Changing a nanobody against a conserved Pyrobaculum protein

The target is a Pyrobaculum protein described as conserved within P. aerophilum, and the sequence here may be a single domain of it. The site combines strand and helix surfaces with nearby loops.

Target sequence: MELYFAFKKDPPKEWEGITGVKAVRADQLSSIEGKFVVVVGDRELAERLRVGYLSEEEAQEFLEFLKRKLAGQAQ

Starting nanobody: EVQLLESGGGEVQPGGSLRLSCAASGFTLSEDLMSWYRQAPGKQREWVSTIIGAKVIDYAESVKGRFTISRDNAKNTLYLQMSSLRAEDTAVYYCAANFGIDLEEEAYDYWGQGTLVTVKP

The two are predicted to dock like this:
């Protein structure tokens, strides 16, 4: 099972290449079945899909958290 | 040393509720990937729910709308609030900690010993 962040527009480029995470446009997501999906910046869409929600600011904070996790083995 | 100590299991009638707790020591679980898994007799262990950081949460389809994962940072404790319980929810429930971001079951670093939930027929 993979972690997906679904954005209303093109995902910010800094989301590319993060191990274990996929950033996609929400309209490119054909199904949420079998995926760990978080919708960014679109609360109505998150509610319709019954998936998690983050504001854009919260998503940025989480991206920084992910970078710390992935860098921990390099410390 | 890292320890995960589960509690809150027991017998309950169909439609009932239980809250499971998982007390963590040796690390701060508010920053780690934490999950609940369950295993019914004779079956493979299955994923129930995951919380990552403060707000990244998901549930298995079979428990959506009935189970809620949460954590209490002051007590360093993970919870699973279960409601509308059904016979198929009968299982040993495990909490697990993962210090990375790999969601595969094999990537979890520490596991509790489990707490039994029995939903009476």
């Amino acid at each position: 099972m993979e972690l997906y962040f679904a954005f209303k527009k093109d995902p910010p480029k800094e989301w590319e290449g993060i191990t274990g995470v996929k950033a996609v446009r929400a309209d490119q997501l054909s199904s949420i079945e079998g995926k760990f999906v978080v919708v960014v910046g679109d609360r109505e869409l998150a509610e319709r899909l019954r998936v998690g929600y983050l504001s854009e600011e919260e998503a940025q904070e989480f991206l920084e958290f992910l970078k710390r996790k992935l860098a921990g083995q390099a410390q | 040393e890292v320890q995960l100590l589960e509690s809150g299991g027991g017998e309950v009638q169909p439609g009932g509720s239980l809250r499971l707790s998982c007390a963590a020591s040796g690390f701060t679980l508010s920053e780690d990937l934490m999950s609940w898994y369950r295993q019914a007799p004779g079956k493979q262990r299955e994923w129930v729910s995951t919380i990552i950081g403060a707000k990244v949460i998901d549930y298995a389809e079979s428990v959506k709308g009935r189970f809620t994962i949460s954590r209490d940072n002051a007590k360093n404790t993970l919870y699973l609030q279960m409601s509308s319980l059904r016979a198929e929810d009968t299982a040993v429930y495990y909490c697990a900690a993962n210090f990375g971001i790999d969601l595969e079951e094999e990537a979890y670093d520490y596991w509790g010993q489990g707490t039994l939930v029995t939903v009476k027929p």

Residues are numbered sequentially along each chain, not by an antibody scheme. At the start, the binder's CDR2 lies against target F36, on a strand, and F62 and F65, on a helix. CDR1 meets target F65 and K69, while CDR3 reaches both that helix and the target's N-terminus.

All structures and binding effects here are computed, not measured. Each design is made from, and compared with, the best one so far, called the parent sequence.

Binder E31, in CDR1, rests on target F65 and makes a backbone hydrogen bond to K69. Should I worry that E31D might wreck binding?

Result: No, predicted binding is about the same, and the parent sequence stays. The shorter acid keeps the F65 contact without the hydrogen bond, which suggests that this bond adds little here.

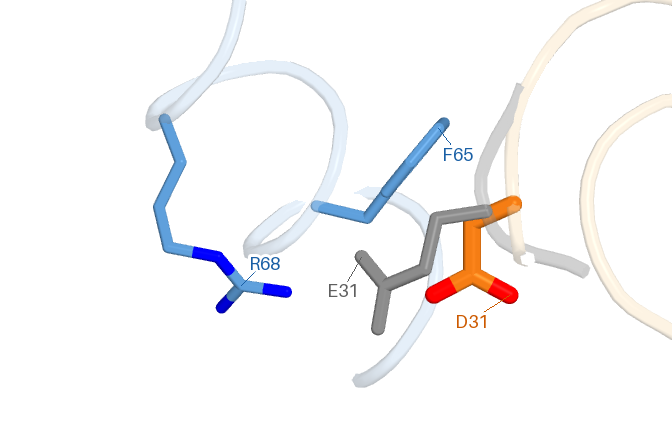
E31D is shown near target F65 and R68, with the old side chain gray, the new one orange and target residues blue. Each close-up shows one of several predicted models, with close polar atoms joined by dashes; the text counts only contacts that most of the models share.

Binder T50, in CDR2, lies against target F36. Does the T50M design gain or lose predicted affinity?

Result: It is predicted to lose affinity and is dropped. No reliable bound arrangement emerges, so it is only an inference that methionine is too long for the space beside F36.

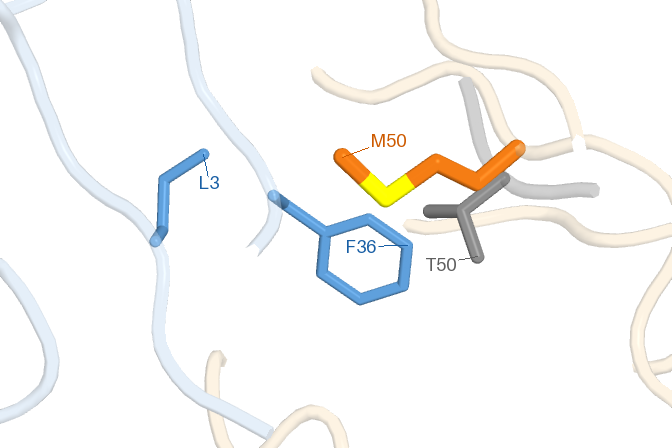
T50M is shown with target L3 and F36.

Binder V56, in CDR2, touches the rings of target F36 and F62. What happens to binding with V56M?

Result: Binding is expected to deteriorate, so valine stays. The binder cannot be placed with confidence. A compact, branched side chain may fit between these rings better than a long, flexible one.

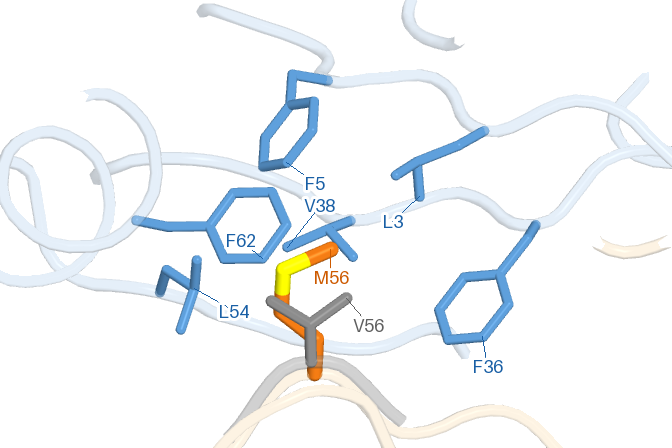
V56M is shown among target residues including F5, F36 and F62.

Binder D58, in CDR2, leans on target F36, and binder F99, in CDR3, has a backbone hydrogen bond to target K69. Is a design with D58I and F99W predicted to bind more tightly than the parent sequence?

Result: No, it is predicted to bind far less tightly, and the pair is discarded. There is no dependable structure to inspect, and this design alone cannot separate the two changes.

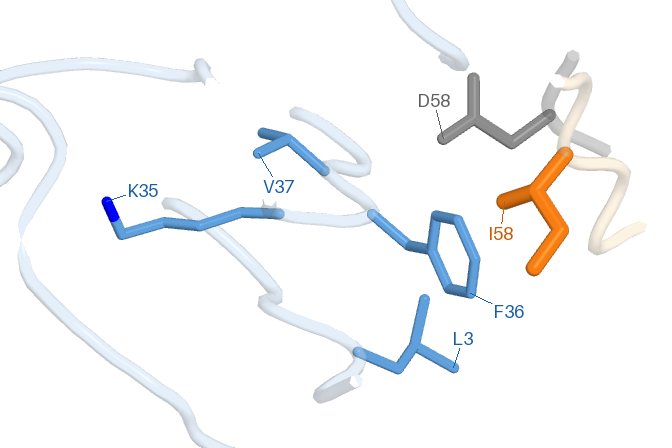
D58I is shown with target L3, K35, F36 and V37.

Binder D32, in CDR1, forms a salt bridge with target K69, the lysine that binder F99 also bonds to. May I ask whether binding goes down after D32Y and F99W together?

Result: No, predicted binding goes up, and this becomes the parent sequence. Y32 has no lasting target contact, but W99 keeps the backbone bond and lies against K69 and Q73, while binder I101 gains contact with target G20. The added packing may outweigh the lost salt bridge, though neither change can be credited alone. Since W99 is tolerated here, D58I looks the likelier cause of the previous loss.

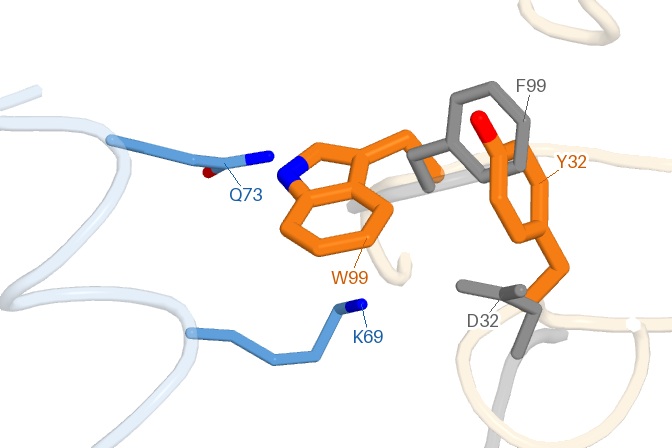
F99W and D32Y are shown with target K69 and Q73.

Binder L103, in CDR3, nestles against target M1, E2, L3 and F36. Would the L103Y design be predicted to bind less well than the parent sequence?

Result: Yes, weaker binding is predicted, and leucine stays. Tyrosine holds only M1 and F36. Binder V56 picks up target L3, but binder W47 loses its contact with M1 and binder E104 loses its hydrogen bond to the M1 backbone. Tyrosine may unsettle the fit around the target's N-terminus.

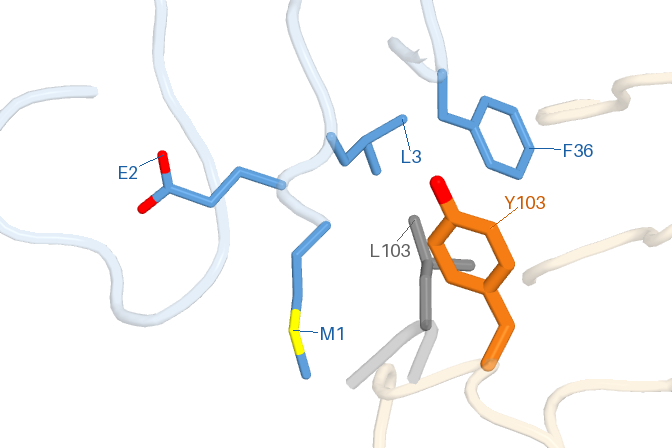
L103Y is shown with target M1, E2, L3 and F36.

L103F replaces that same leucine, which touches target M1, E2, L3 and F36, with a ring lacking the hydroxyl. Is there reason to fear for binding?

Result: No, computed binding is about level, and the parent sequence is kept. Like tyrosine, phenylalanine contacts only M1 and F36 and costs binder E104 its hydrogen bond, but binder W47 stays on M1. This points to the hydroxyl, and perhaps the lost W47 contact, as tyrosine's problem.

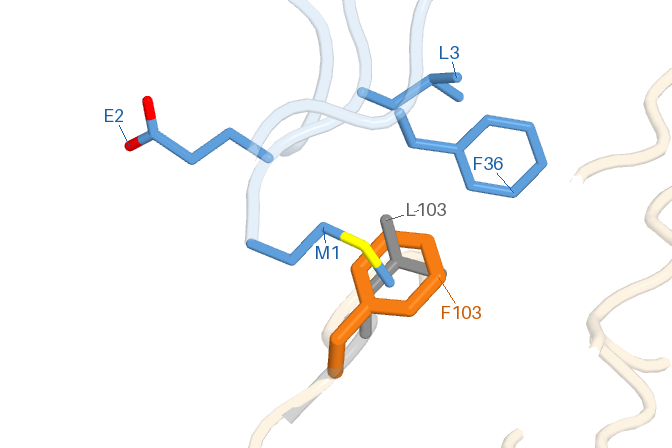
L103F is shown with target M1, E2, L3 and F36.

Binder D58 sits against target F36. Tell me, does D58M gain or lose predicted affinity?

Result: It loses affinity in the prediction and is set aside. Methionine still touches F36, but binder T50 and V56 no longer do, and binder W47 shifts from target M1 to F36. A larger, hydrophobic residue here may disturb how its neighbors share that ring, which would also fit the design containing D58I.

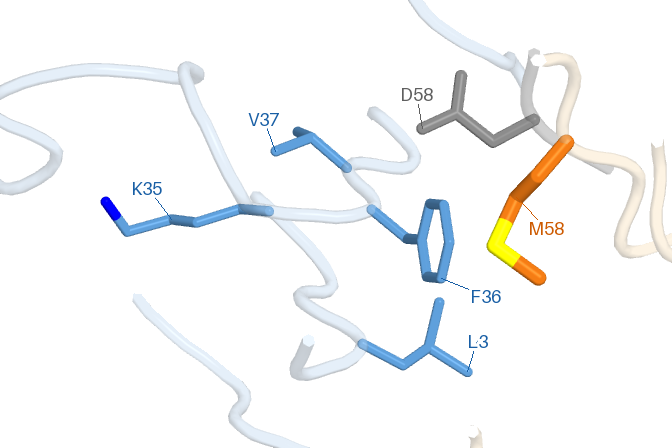
D58M is shown with target L3, K35, F36 and V37.

Binder W99 lies along target K69 and Q73, with a backbone hydrogen bond to K69. What happens to binding when the binder carries W99D?

Result: Binding is expected to stay about level, and tryptophan remains. Aspartate keeps the backbone bond and trades the packing for a salt bridge with K69. Lysine offers both a hydrocarbon stem and a charged tip, so the two interactions may be comparably useful.

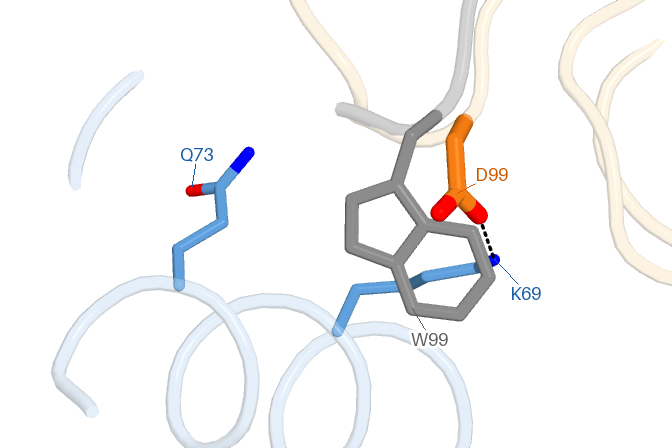
W99D is shown with target K69 and Q73.

In the parent sequence, binder V56 contacts target F5, F36 and F62. Is the V56F design expected to bind more tightly?

Result: No, it is predicted to bind far less tightly, so valine is retained. No trustworthy placement is found. Phenylalanine matches the chemistry of this aromatic patch, but, as with methionine, there is probably too little room.

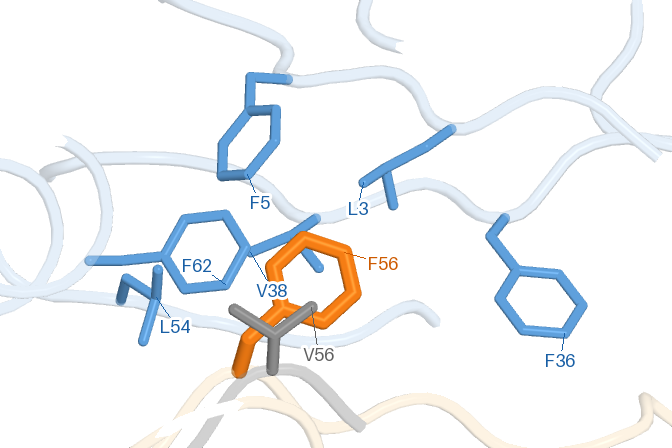
V56F is shown among target residues including F5, F36 and F62.

Binder S30, in CDR1, only grazes target F65. After S30F, does binding go down?

Result: No, modelled binding stays about level, and the change is not kept. The ring also just brushes F65, so this position seems too peripheral to use the extra surface.

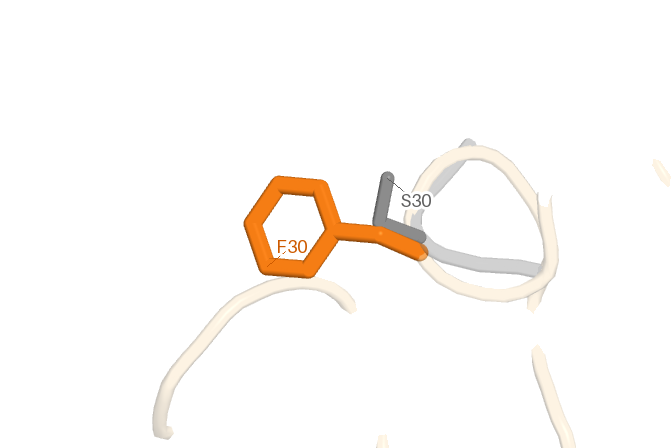
S30F is shown with no target residue close enough to draw.

Binder I101, in CDR3, presses on target G20 and L66. Would I101T be expected to weaken binding?

Result: Yes, weaker binding is predicted, and isoleucine stays. Threonine makes only glancing contact with target T19, G20 and L66. Being smaller and more polar, it probably covers the leucine less well.

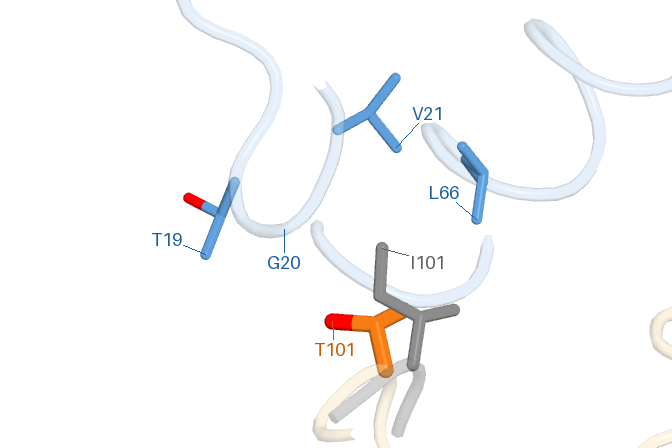
I101T is shown with target T19, G20, V21 and L66.

Binder V56 sits among target F5, F36 and F62, while its CDR2 neighbor I57 hardly reaches target F36 and G52. I'm worried that V56W with I57Y might wreck binding. Should I be?

Result: Yes, binding is predicted to worsen greatly, and neither change is kept. The bound arrangement is too uncertain to read. Crowding by tryptophan would agree with the other changes at position 56, but I57Y may contribute too.

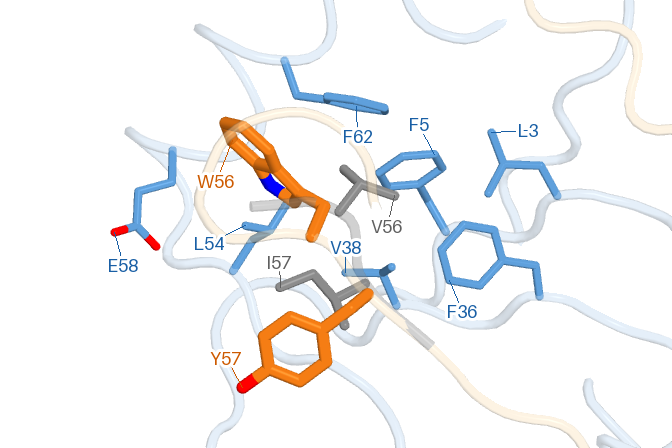
V56W and I57Y are shown near target residues including F5, F36, E58 and F62.

Binder G53, in CDR2, has no side chain and scarcely meets target F65. Does G53H gain or lose predicted affinity?

Result: It gains predicted affinity and becomes the parent sequence. Histidine settles against target F62 and F65. Its flat ring probably covers aromatic surface on the helix that glycine leaves open.

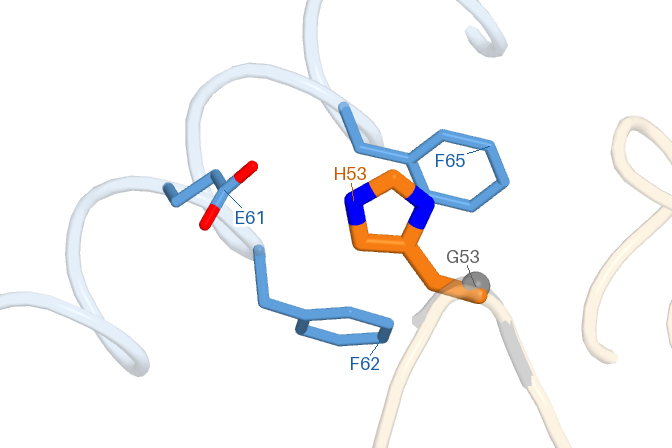
G53H is shown with target E61, F62 and F65.

Binder E31 now engages the target only through a backbone hydrogen bond to K69. What happens to binding with E31D in this parent sequence?

Result: Predicted binding again stays about level, and glutamate remains. This time aspartate keeps the hydrogen bond. The length of the acid seems to matter little in either setting.

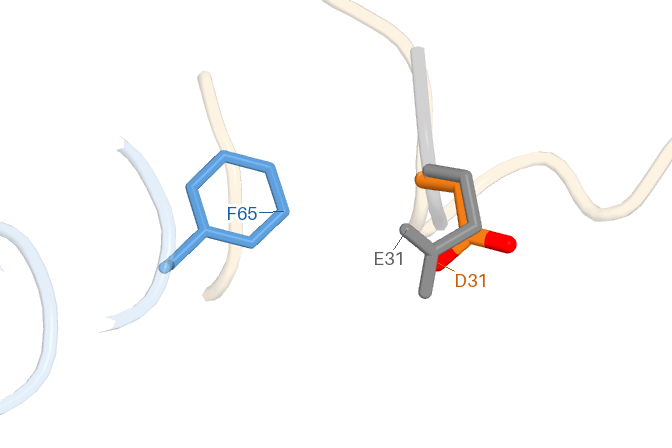
E31D is shown with target F65.

Binder S30 still only skims target F65. Is the S30G design predicted to bind more tightly than the parent sequence?

Result: No, it is computed to bind about as tightly, so serine stays. Glycine makes no persistent target contact. Together with S30F, this suggests that the side chain here contributes little.

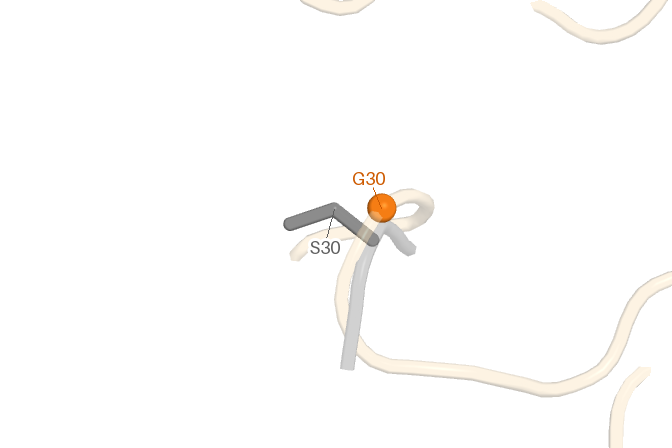
S30G is shown with no target residue near enough to include.

Binder I52, in CDR2, now rests on target F62. May I ask whether binding falls after I52V?

Result: Yes, it is predicted to fall, and isoleucine is retained. Valine still touches F62, while contact with target L3 passes from binder L103 to V56. These contacts do not clearly explain the loss, though the shorter side chain may fill the space less snugly.

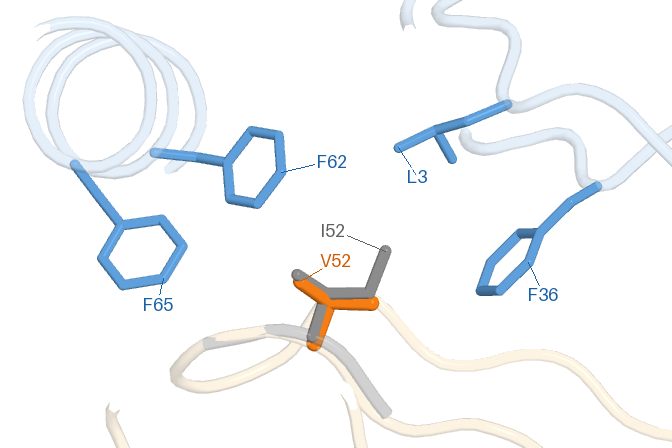
I52V is shown with target L3, F36, F62 and F65.

Binder G100, in CDR3, makes only faint contact with target Q73. Would the G100E design be predicted to bind less well than the parent sequence?

Result: No, better binding is predicted, and the change is carried forward. Glutamate forms a hydrogen bond with Q73. Binder V56 also gains target L3, while binder L103 lets go of E2 and L3. The likely benefit is a side chain long enough to reach the glutamine and accept a hydrogen bond from its amide.

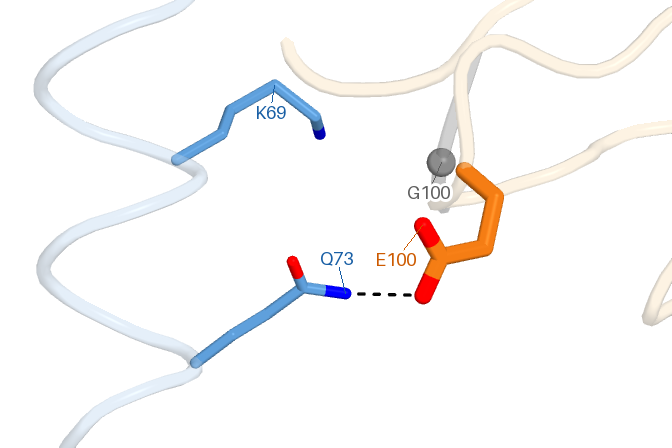
G100E is shown with target K69 and Q73.

The best design overall carries D32Y, G53H, F99W and G100E. It is predicted to bind far better than the starting nanobody, with moderate confidence in the modelled interface.

Final sequence: EVQLLESGGGEVQPGGSLRLSCAASGFTLSEYLMSWYRQAPGKQREWVSTIIHAKVIDYAESVKGRFTISRDNAKNTLYLQMSSLRAEDTAVYYCAANWEIDLEEEAYDYWGQGTLVTVKP

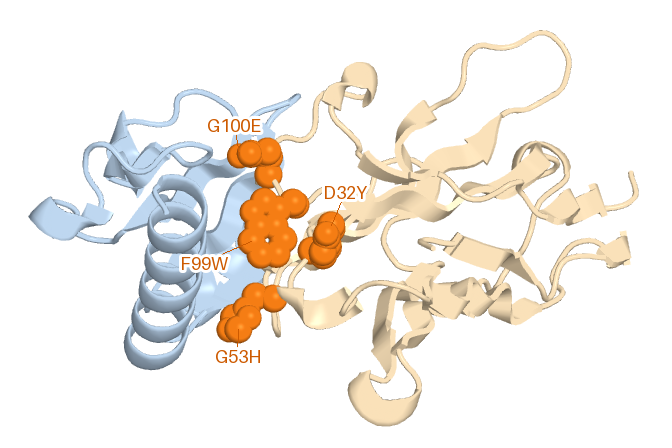
The final complex is shown with the target pale blue, the binder pale orange and the side chains changed by D32Y, G53H, F99W and G100E as orange spheres.

What does this target want from a binder? The predictions favor a closely fitted CDR2 over target F5, F36, F62 and F65. That means a compact valine at binder position 56, isoleucine at 52, a ring such as histidine at 53, and the short, polar T50 and D58 beside target F36. Around this patch, binder K55 and framework E61 form modelled salt bridges with target E58 and R50 respectively, though no design tests them.

In CDR3, the predictions favor a hydrophobic isoleucine at 101 against target L66 and a hydrogen-bonding glutamate at 100 facing Q73. Position 99 can meet target K69 with either tryptophan or aspartate, keeping its backbone bond, and position 103 accepts leucine or phenylalanine against target M1 and F36.

The predictions argue against enlarging binder position 56 above all, and also against methionine at 50, larger hydrophobic residues at 58, trimming either isoleucine at 52 or 101, and tyrosine at 103. The changes tried at 30 and 31 make little computed difference. The predicted gains that can be traced to a single change come from giving side chains to glycines that already lie within reach of the target.